The surface that this antibody Fv covered on its target, a ribosomal subunit interface protein, consisted mainly of β-strands, together with a short loop and a few charged helical residues. All structures and binding outcomes described here were computed, and none was measured experimentally.

Target sequence: MNLEIKGTHGYSPGGSTREYIDKKLKRLNHVESHMADLHLTLNREKNGEFRTEANFHFRWGAMGHIRVADRDLFKALDSLFDKIEVKATKEKDKIQEH

Starting design: VH: QVQLQESGPGLVKPSETLSLTCTVSGFTSKFYMAHWVRQAPGKGLEWLGVIFSSGYTHYNTPFTSRLTISVDTSKNQFSLKLSSVTAADTAVYYCARWEGFTELHWGQGTLVTVSS VL: EIVLTQSPDFQSVTPKEKVTITCRASQSVDNKLHWYQQKPDQSPKLLIKHADELESGIPSRFSGSGSGTDFTLTINSLEAEDAATYYCQQMYRLPFTFGQGTKLEIK

Binder residues carry the prefix HC (heavy chain) or LC (light chain), and unprefixed residues belong to the target. Numbering is sequential along each chain.

The first candidate changed LC leucine 94 to threonine in CDR-L3, where the leucine lay against Gly61 and shared a main-chain hydrogen bond with it. With threonine in place, the target was predicted to be engaged far better than by the starting design. Both contacts persisted, but the heavy chain's contacts shifted: HC Tyr56 exchanged His57 for Ala36 and Arg59, and HC His58 bonded to the Arg59 backbone, while contacts with Leu3 and His39 lapsed. The smaller, more polar residue may have let the antibody settle differently against the target loop. This candidate became the working design.

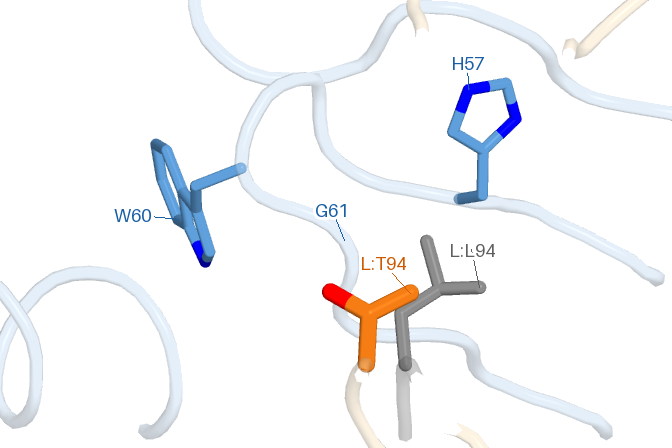
LC leucine 94 to threonine near Trp60 and Gly61, with the old side chain gray, the new one orange and target residues blue. Only one of the repeated predictions is pictured each time, with dashes for its possible hydrogen bonds; a bond that most other predictions lack is treated as absent in the text.

In CDR-H1, HC phenylalanine 31, which touched Asn2, Glu4 and His39, was changed to isoleucine. The prediction classed this change as affinity-enhancing. Isoleucine kept those partners and added Leu3, Asp37 and Leu38, while hydrogen bonds formed from HC Ser29 and HC Lys30 to Glu4 and from HC Ser53 to Asp37. A compact, branched side chain probably fitted these strands better than the ring, letting neighboring polar groups approach. The change was carried forward.

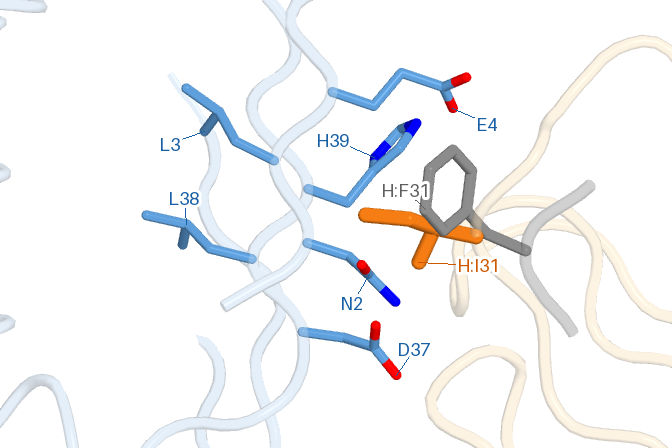
HC phenylalanine 31 to isoleucine, with Asn2 through Glu4 and Asp37 through His39.

LC threonine 94, which contacted Gly61, was next changed to serine. Against the working design, serine likely tied on predicted binding. The contact and main-chain bond were preserved, suggesting that the threonine methyl group mattered little. Threonine was retained.

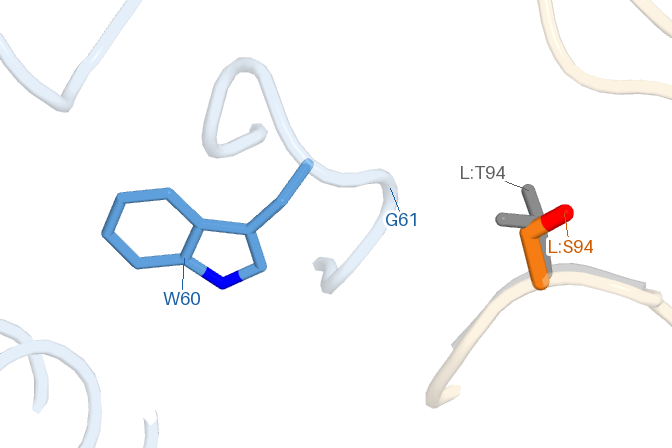
LC threonine 94 to serine beside Trp60 and Gly61.

The change of HC phenylalanine 101 to histidine replaced a CDR-H3 ring that spanned Asp37, Asn55, Phe56, His57 and Met63. This variant was expected to bind about as well as the working design and was not adopted. Histidine gave up Phe56 and His57 but hydrogen-bonded to Asp37, which lost its bonds to HC Ser53 and HC Ser54. Gains and losses plausibly canceled.

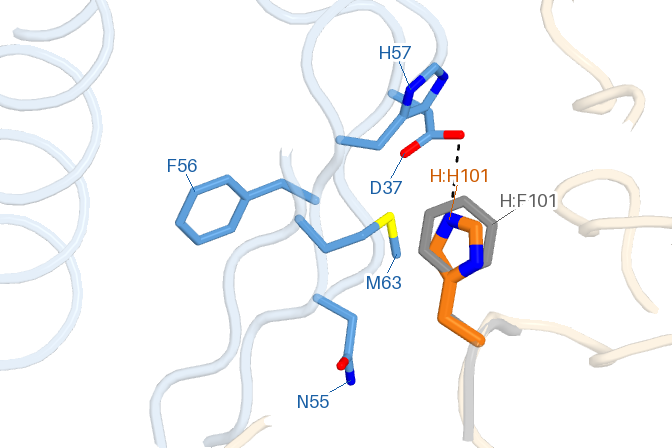
HC phenylalanine 101 to histidine among Asp37, Asn55, Phe56, His57 and Met63.

In CDR-H2, HC serine 54 was changed to histidine. The serine touched Ala36 and hydrogen-bonded to His57 and, through its backbone, to Asp37. With histidine in place, modeled engagement was worse than in the working design, so serine stayed. Histidine bonded to Asp37 and the Ala36 backbone but no longer to His57, and the new bonds may not have repaid that loss.

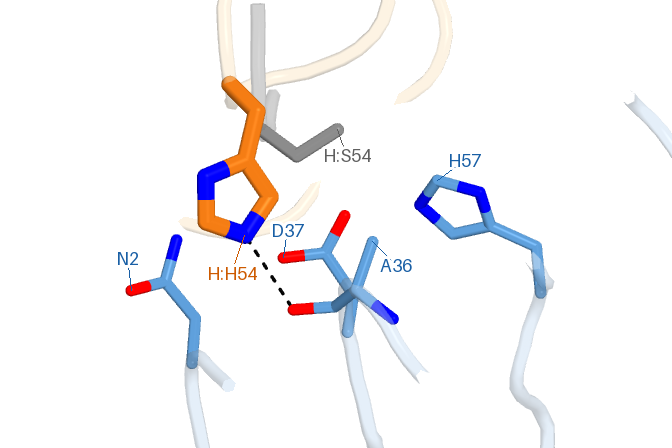
HC serine 54 to histidine near Ala36, Asp37 and His57.

One candidate combined HC lysine 30 to threonine with LC arginine 93 to asparagine. The CDR-H1 lysine bonded to Glu4 and the Leu3 backbone; the CDR-L3 arginine touched Ala62 and paired with Glu91, close to the like-charged Lys94. The pair was classed as affinity-neutral in prediction and set aside. Threonine traded the Leu3 bond for another to Glu4, and asparagine bonded to the Ala62 backbone. Relief of repulsion may have offset the lost salt bridge, although neither change was examined alone.

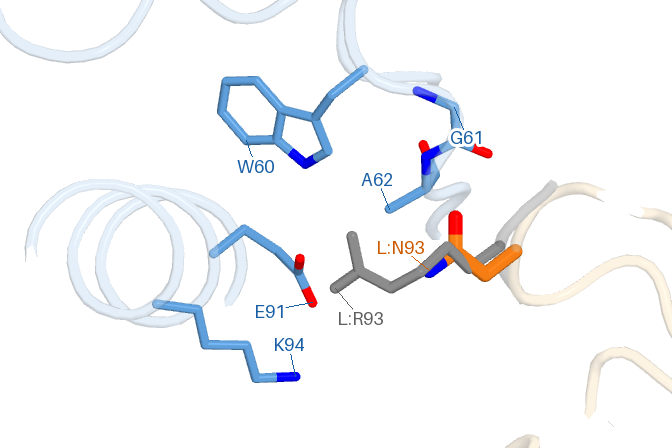
LC arginine 93 to asparagine, with Ala62, Glu91 and Lys94.

Another pairing changed HC tyrosine 56 to aspartate and LC lysine 32 to leucine. The CDR-H2 tyrosine rested on Ala36 and Arg59, whereas the CDR-L1 lysine only grazed Asn55, Met63 and His65. Against the working design, this candidate likely won on predicted binding. Aspartate formed a salt bridge with Arg59 and a hydrogen bond with His57, and leucine lay along Met63, Gly64 and His65, although HC Ser54 largely disengaged. Charge complementarity, better nonpolar packing or both could have been responsible. Both changes entered the working design.

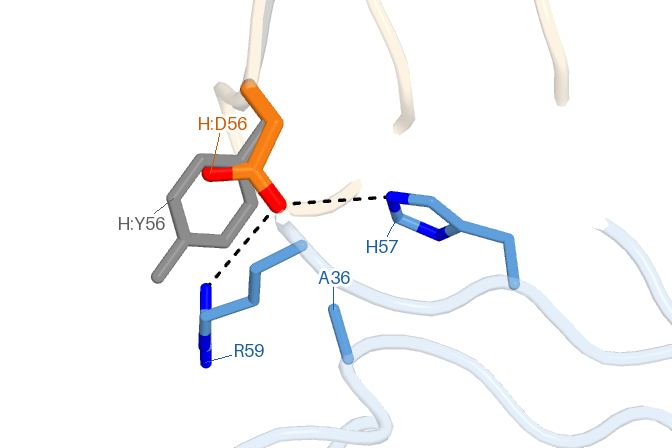
HC tyrosine 56 to aspartate beside Ala36, His57 and Arg59.

HC histidine 58, a CDR-H2 residue that bonded to the Arg59 backbone and lay against Trp60 and Gly61, was changed to isoleucine. The variant was expected to bind less tightly than the working design and was dropped. Isoleucine scarcely reached these residues and had no polar side-chain group to replace the bond, which probably loosened the hold on the loop.

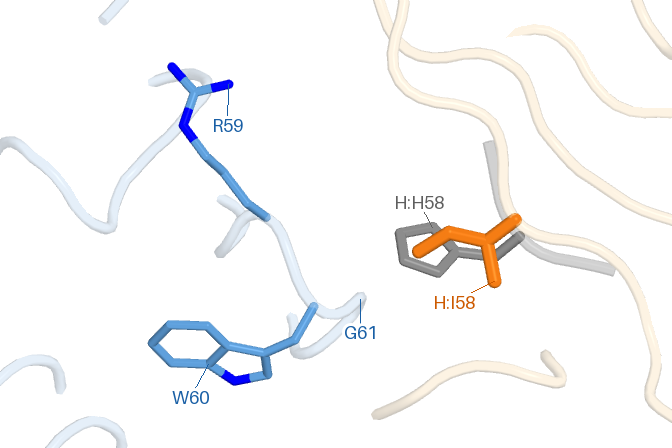
HC histidine 58 to isoleucine, with Arg59, Trp60 and Gly61.

In CDR-L3, LC phenylalanine 96, which leaned on Met63, was changed to glutamine. With this change, the target was predicted to be engaged about as well as before. Glutamine made only marginal contact with Met63, and HC Asp56 lost its His57 bond. Other nonpolar residues around Met63 may have made this ring dispensable, but it remained in the working design.

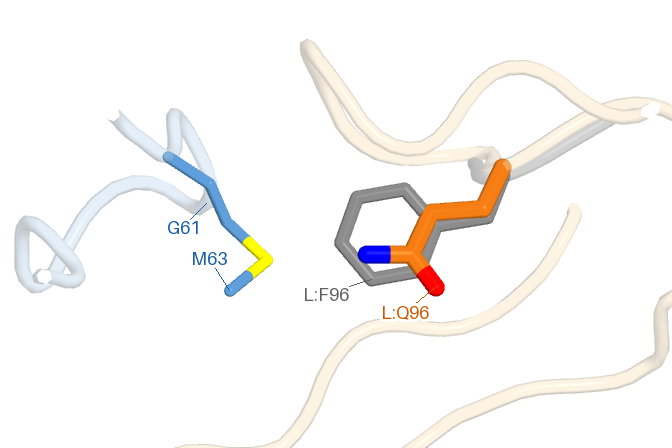
LC phenylalanine 96 to glutamine near Gly61 and Met63.

Nearby, LC tyrosine 92 shared a main-chain hydrogen bond with Met63 and also bonded to Lys94. Its change to threonine was computed to be affinity-neutral and was not kept. The Lys94 bond disappeared while the main-chain bond survived, suggesting that this position contributed chiefly through its backbone.

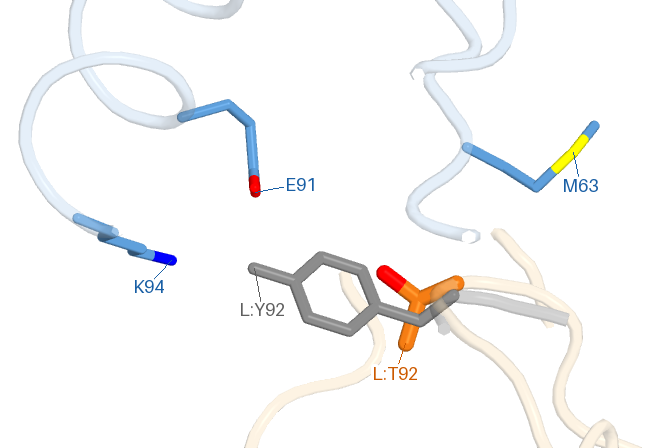
LC tyrosine 92 to threonine, with Met63, Glu91 and Lys94.

HC serine 29 to methionine was then combined with HC isoleucine 31 to threonine. The serine bonded to Glu4, and the isoleucine bridged the strands carrying Leu3 and Leu38. Against the working design, the pair likely tied on predicted binding, and neither was retained. Threonine packed less widely but hydrogen-bonded to Glu4 and His39, while methionine reached Lys6, which also gained a salt bridge with HC Glu103. These additions apparently compensated for the lost contacts.

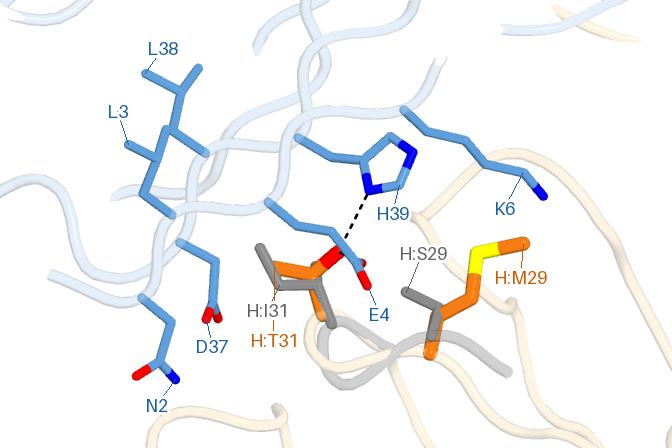
HC serine 29 to methionine and HC isoleucine 31 to threonine near Glu4, Lys6, Asp37 and His39.

HC serine 54, by then only loosely adjacent to Asn2, Ala36, Asp37, His57 and Arg59, was changed to aspartate. This variant was expected to bind less tightly than the working design and was discarded. The new carboxylate sat near Asp37 and paired with Arg59 at the expense of HC Asp56. It thus seemed to add repulsion while merely relocating a salt bridge.

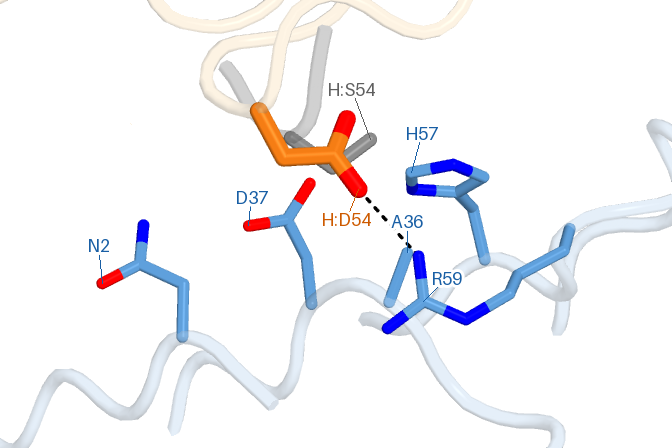
HC serine 54 to aspartate, with Asp37, His57 and Arg59.

The next candidate changed HC aspartate 56 to asparagine and HC glycine 100 to serine. The aspartate engaged His57 and Arg59, and the backbone of the CDR-H3 glycine bonded to His39. With both in place, predicted engagement was worse than in the working design, which stood. Asparagine kept the His57 bond but lost Arg59, serine met Lys6 instead of His39, and HC Ile31 lost Asp37 and Leu38. Either the missing charge or reduced backbone freedom could have accounted for the decline.

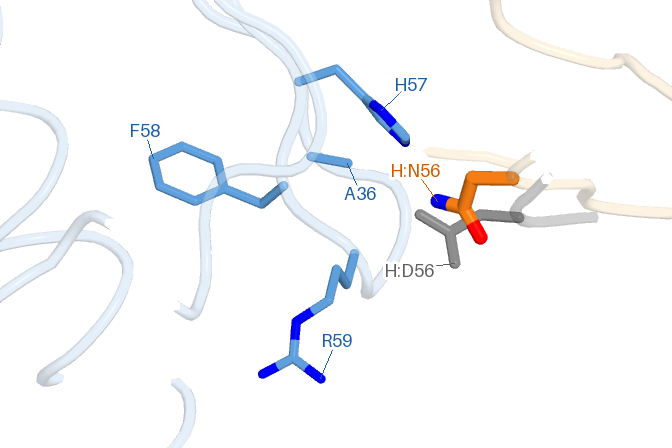
HC aspartate 56 to asparagine beside His57 and Arg59.

The lightly engaged HC serine 54 was also changed to leucine. The prediction classed this as affinity-neutral, and serine was kept. Leucine reached Asn2 and Ala36, but HC Asp56 lost its His57 bond and its packing against Arg59. Bulk alone therefore seemed tolerable here, with new contacts offset by a neighbor's losses.

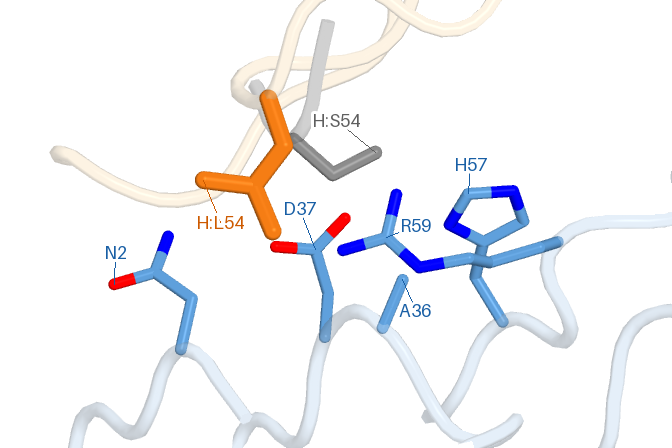
HC serine 54 to leucine near Asn2, Ala36, His57 and Arg59.

HC phenylalanine 52, which covered His57 and Met63 from CDR-H2, was changed to arginine. Against the working design, arginine likely lost on predicted binding and was not adopted. It hydrogen-bonded to His57 and the backbones of Phe58 and Gly61 but left Met63. These bonds probably could not pay for the lost aromatic packing and for stripping water from a charged group.

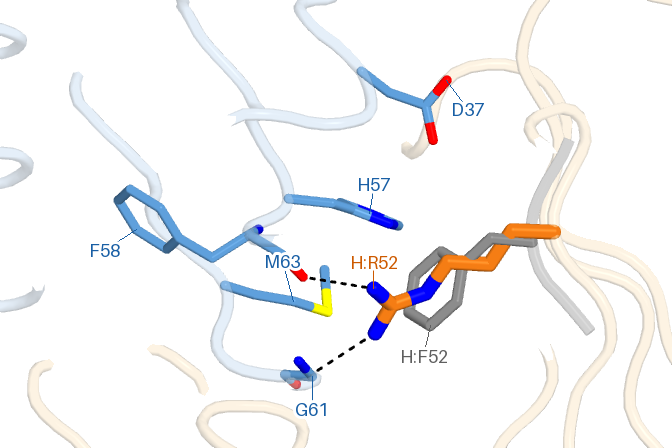
HC phenylalanine 52 to arginine among His57, Phe58, Gly61 and Met63.

A further candidate joined HC phenylalanine 52 to tryptophan with LC threonine 94 to serine; the phenylalanine touched His57 and Met63, and the threonine Gly61. It was expected to bind about as well as the working design, which was left unaltered. Both new residues kept their predecessors' partners. Since serine alone had been neutral earlier, HC position 52 appeared to accept a larger aromatic ring without benefiting.

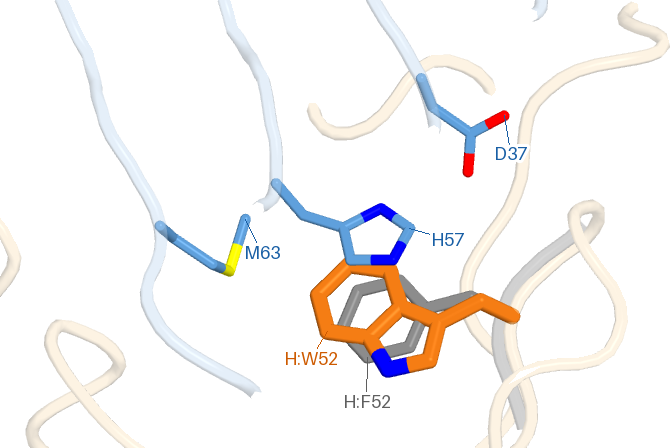
HC phenylalanine 52 to tryptophan, with Asp37, His57 and Met63.

LC leucine 32, lying along Met63, Gly64 and His65, was changed to histidine. With histidine in place, modeled engagement roughly matched that of the working design, and leucine stayed. Histidine preserved the packing and bonded to the Met63 backbone, a gain perhaps balanced by the lost bond between HC Asp56 and His57.

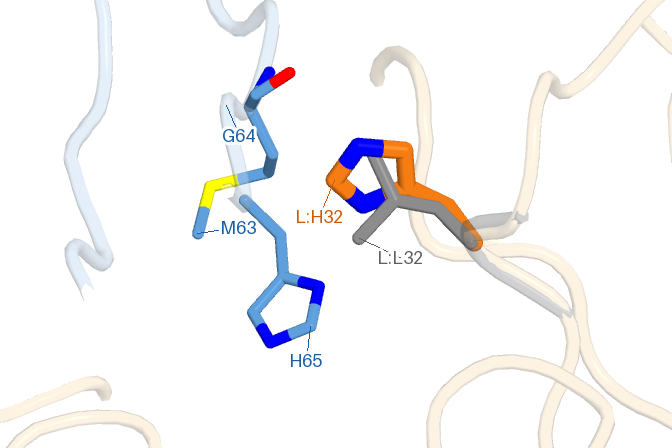
LC leucine 32 to histidine beside Met63, Gly64 and His65.

The best design overall thus combined LC leucine 94 to threonine, HC phenylalanine 31 to isoleucine, HC tyrosine 56 to aspartate and LC lysine 32 to leucine. It was predicted to bind far better than the starting design, and its interface was modeled with confidence.

Final design: VH: QVQLQESGPGLVKPSETLSLTCTVSGFTSKIYMAHWVRQAPGKGLEWLGVIFSSGDTHYNTPFTSRLTISVDTSKNQFSLKLSSVTAADTAVYYCARWEGFTELHWGQGTLVTVSS VL: EIVLTQSPDFQSVTPKEKVTITCRASQSVDNLLHWYQQKPDQSPKLLIKHADELESGIPSRFSGSGSGTDFTLTINSLEAEDAATYYCQQMYRTPFTFGQGTKLEIK

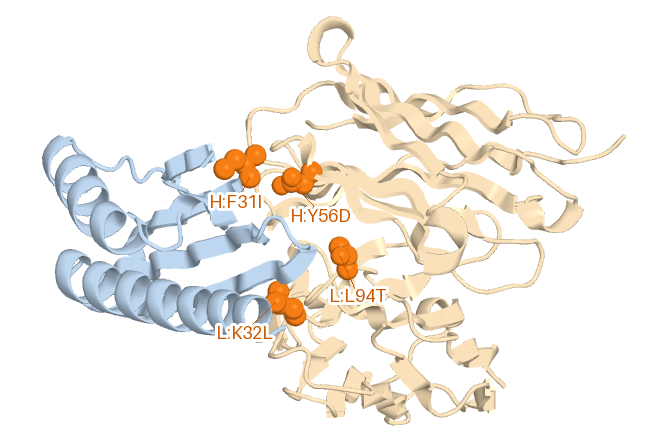
The final complex, with the target pale blue, the binder pale orange and side chains that differ from the start as orange spheres.

Taken together, the predictions favored nonpolar packing around Met63, bordered by well-placed polar contacts. They preferred an aromatic ring at HC 52 over His57 and Met63, isoleucine rather than phenylalanine at HC 31 across the strands, and a small hydroxyl-bearing residue at LC 94 against Gly61. At the Arg59 loop they favored histidine at HC 58 and, on the evidence of paired changes only, aspartate at HC 56, while leucine or histidine served at LC 32. Main-chain bonds from CDR-L3 to Gly61 and Met63 survived side-chain changes, and the rings at LC 92, LC 96 and HC 101 each tolerated the replacement tried.

The predictions disfavored arginine at HC 52, histidine or aspartate at HC 54 near Asp37, isoleucine at HC 58, and the joint removal of the HC 56 charge and HC Gly100. Additional hydrogen bonds or salt bridges were no guarantee of tighter predicted binding, particularly where they displaced interactions that the binder already made.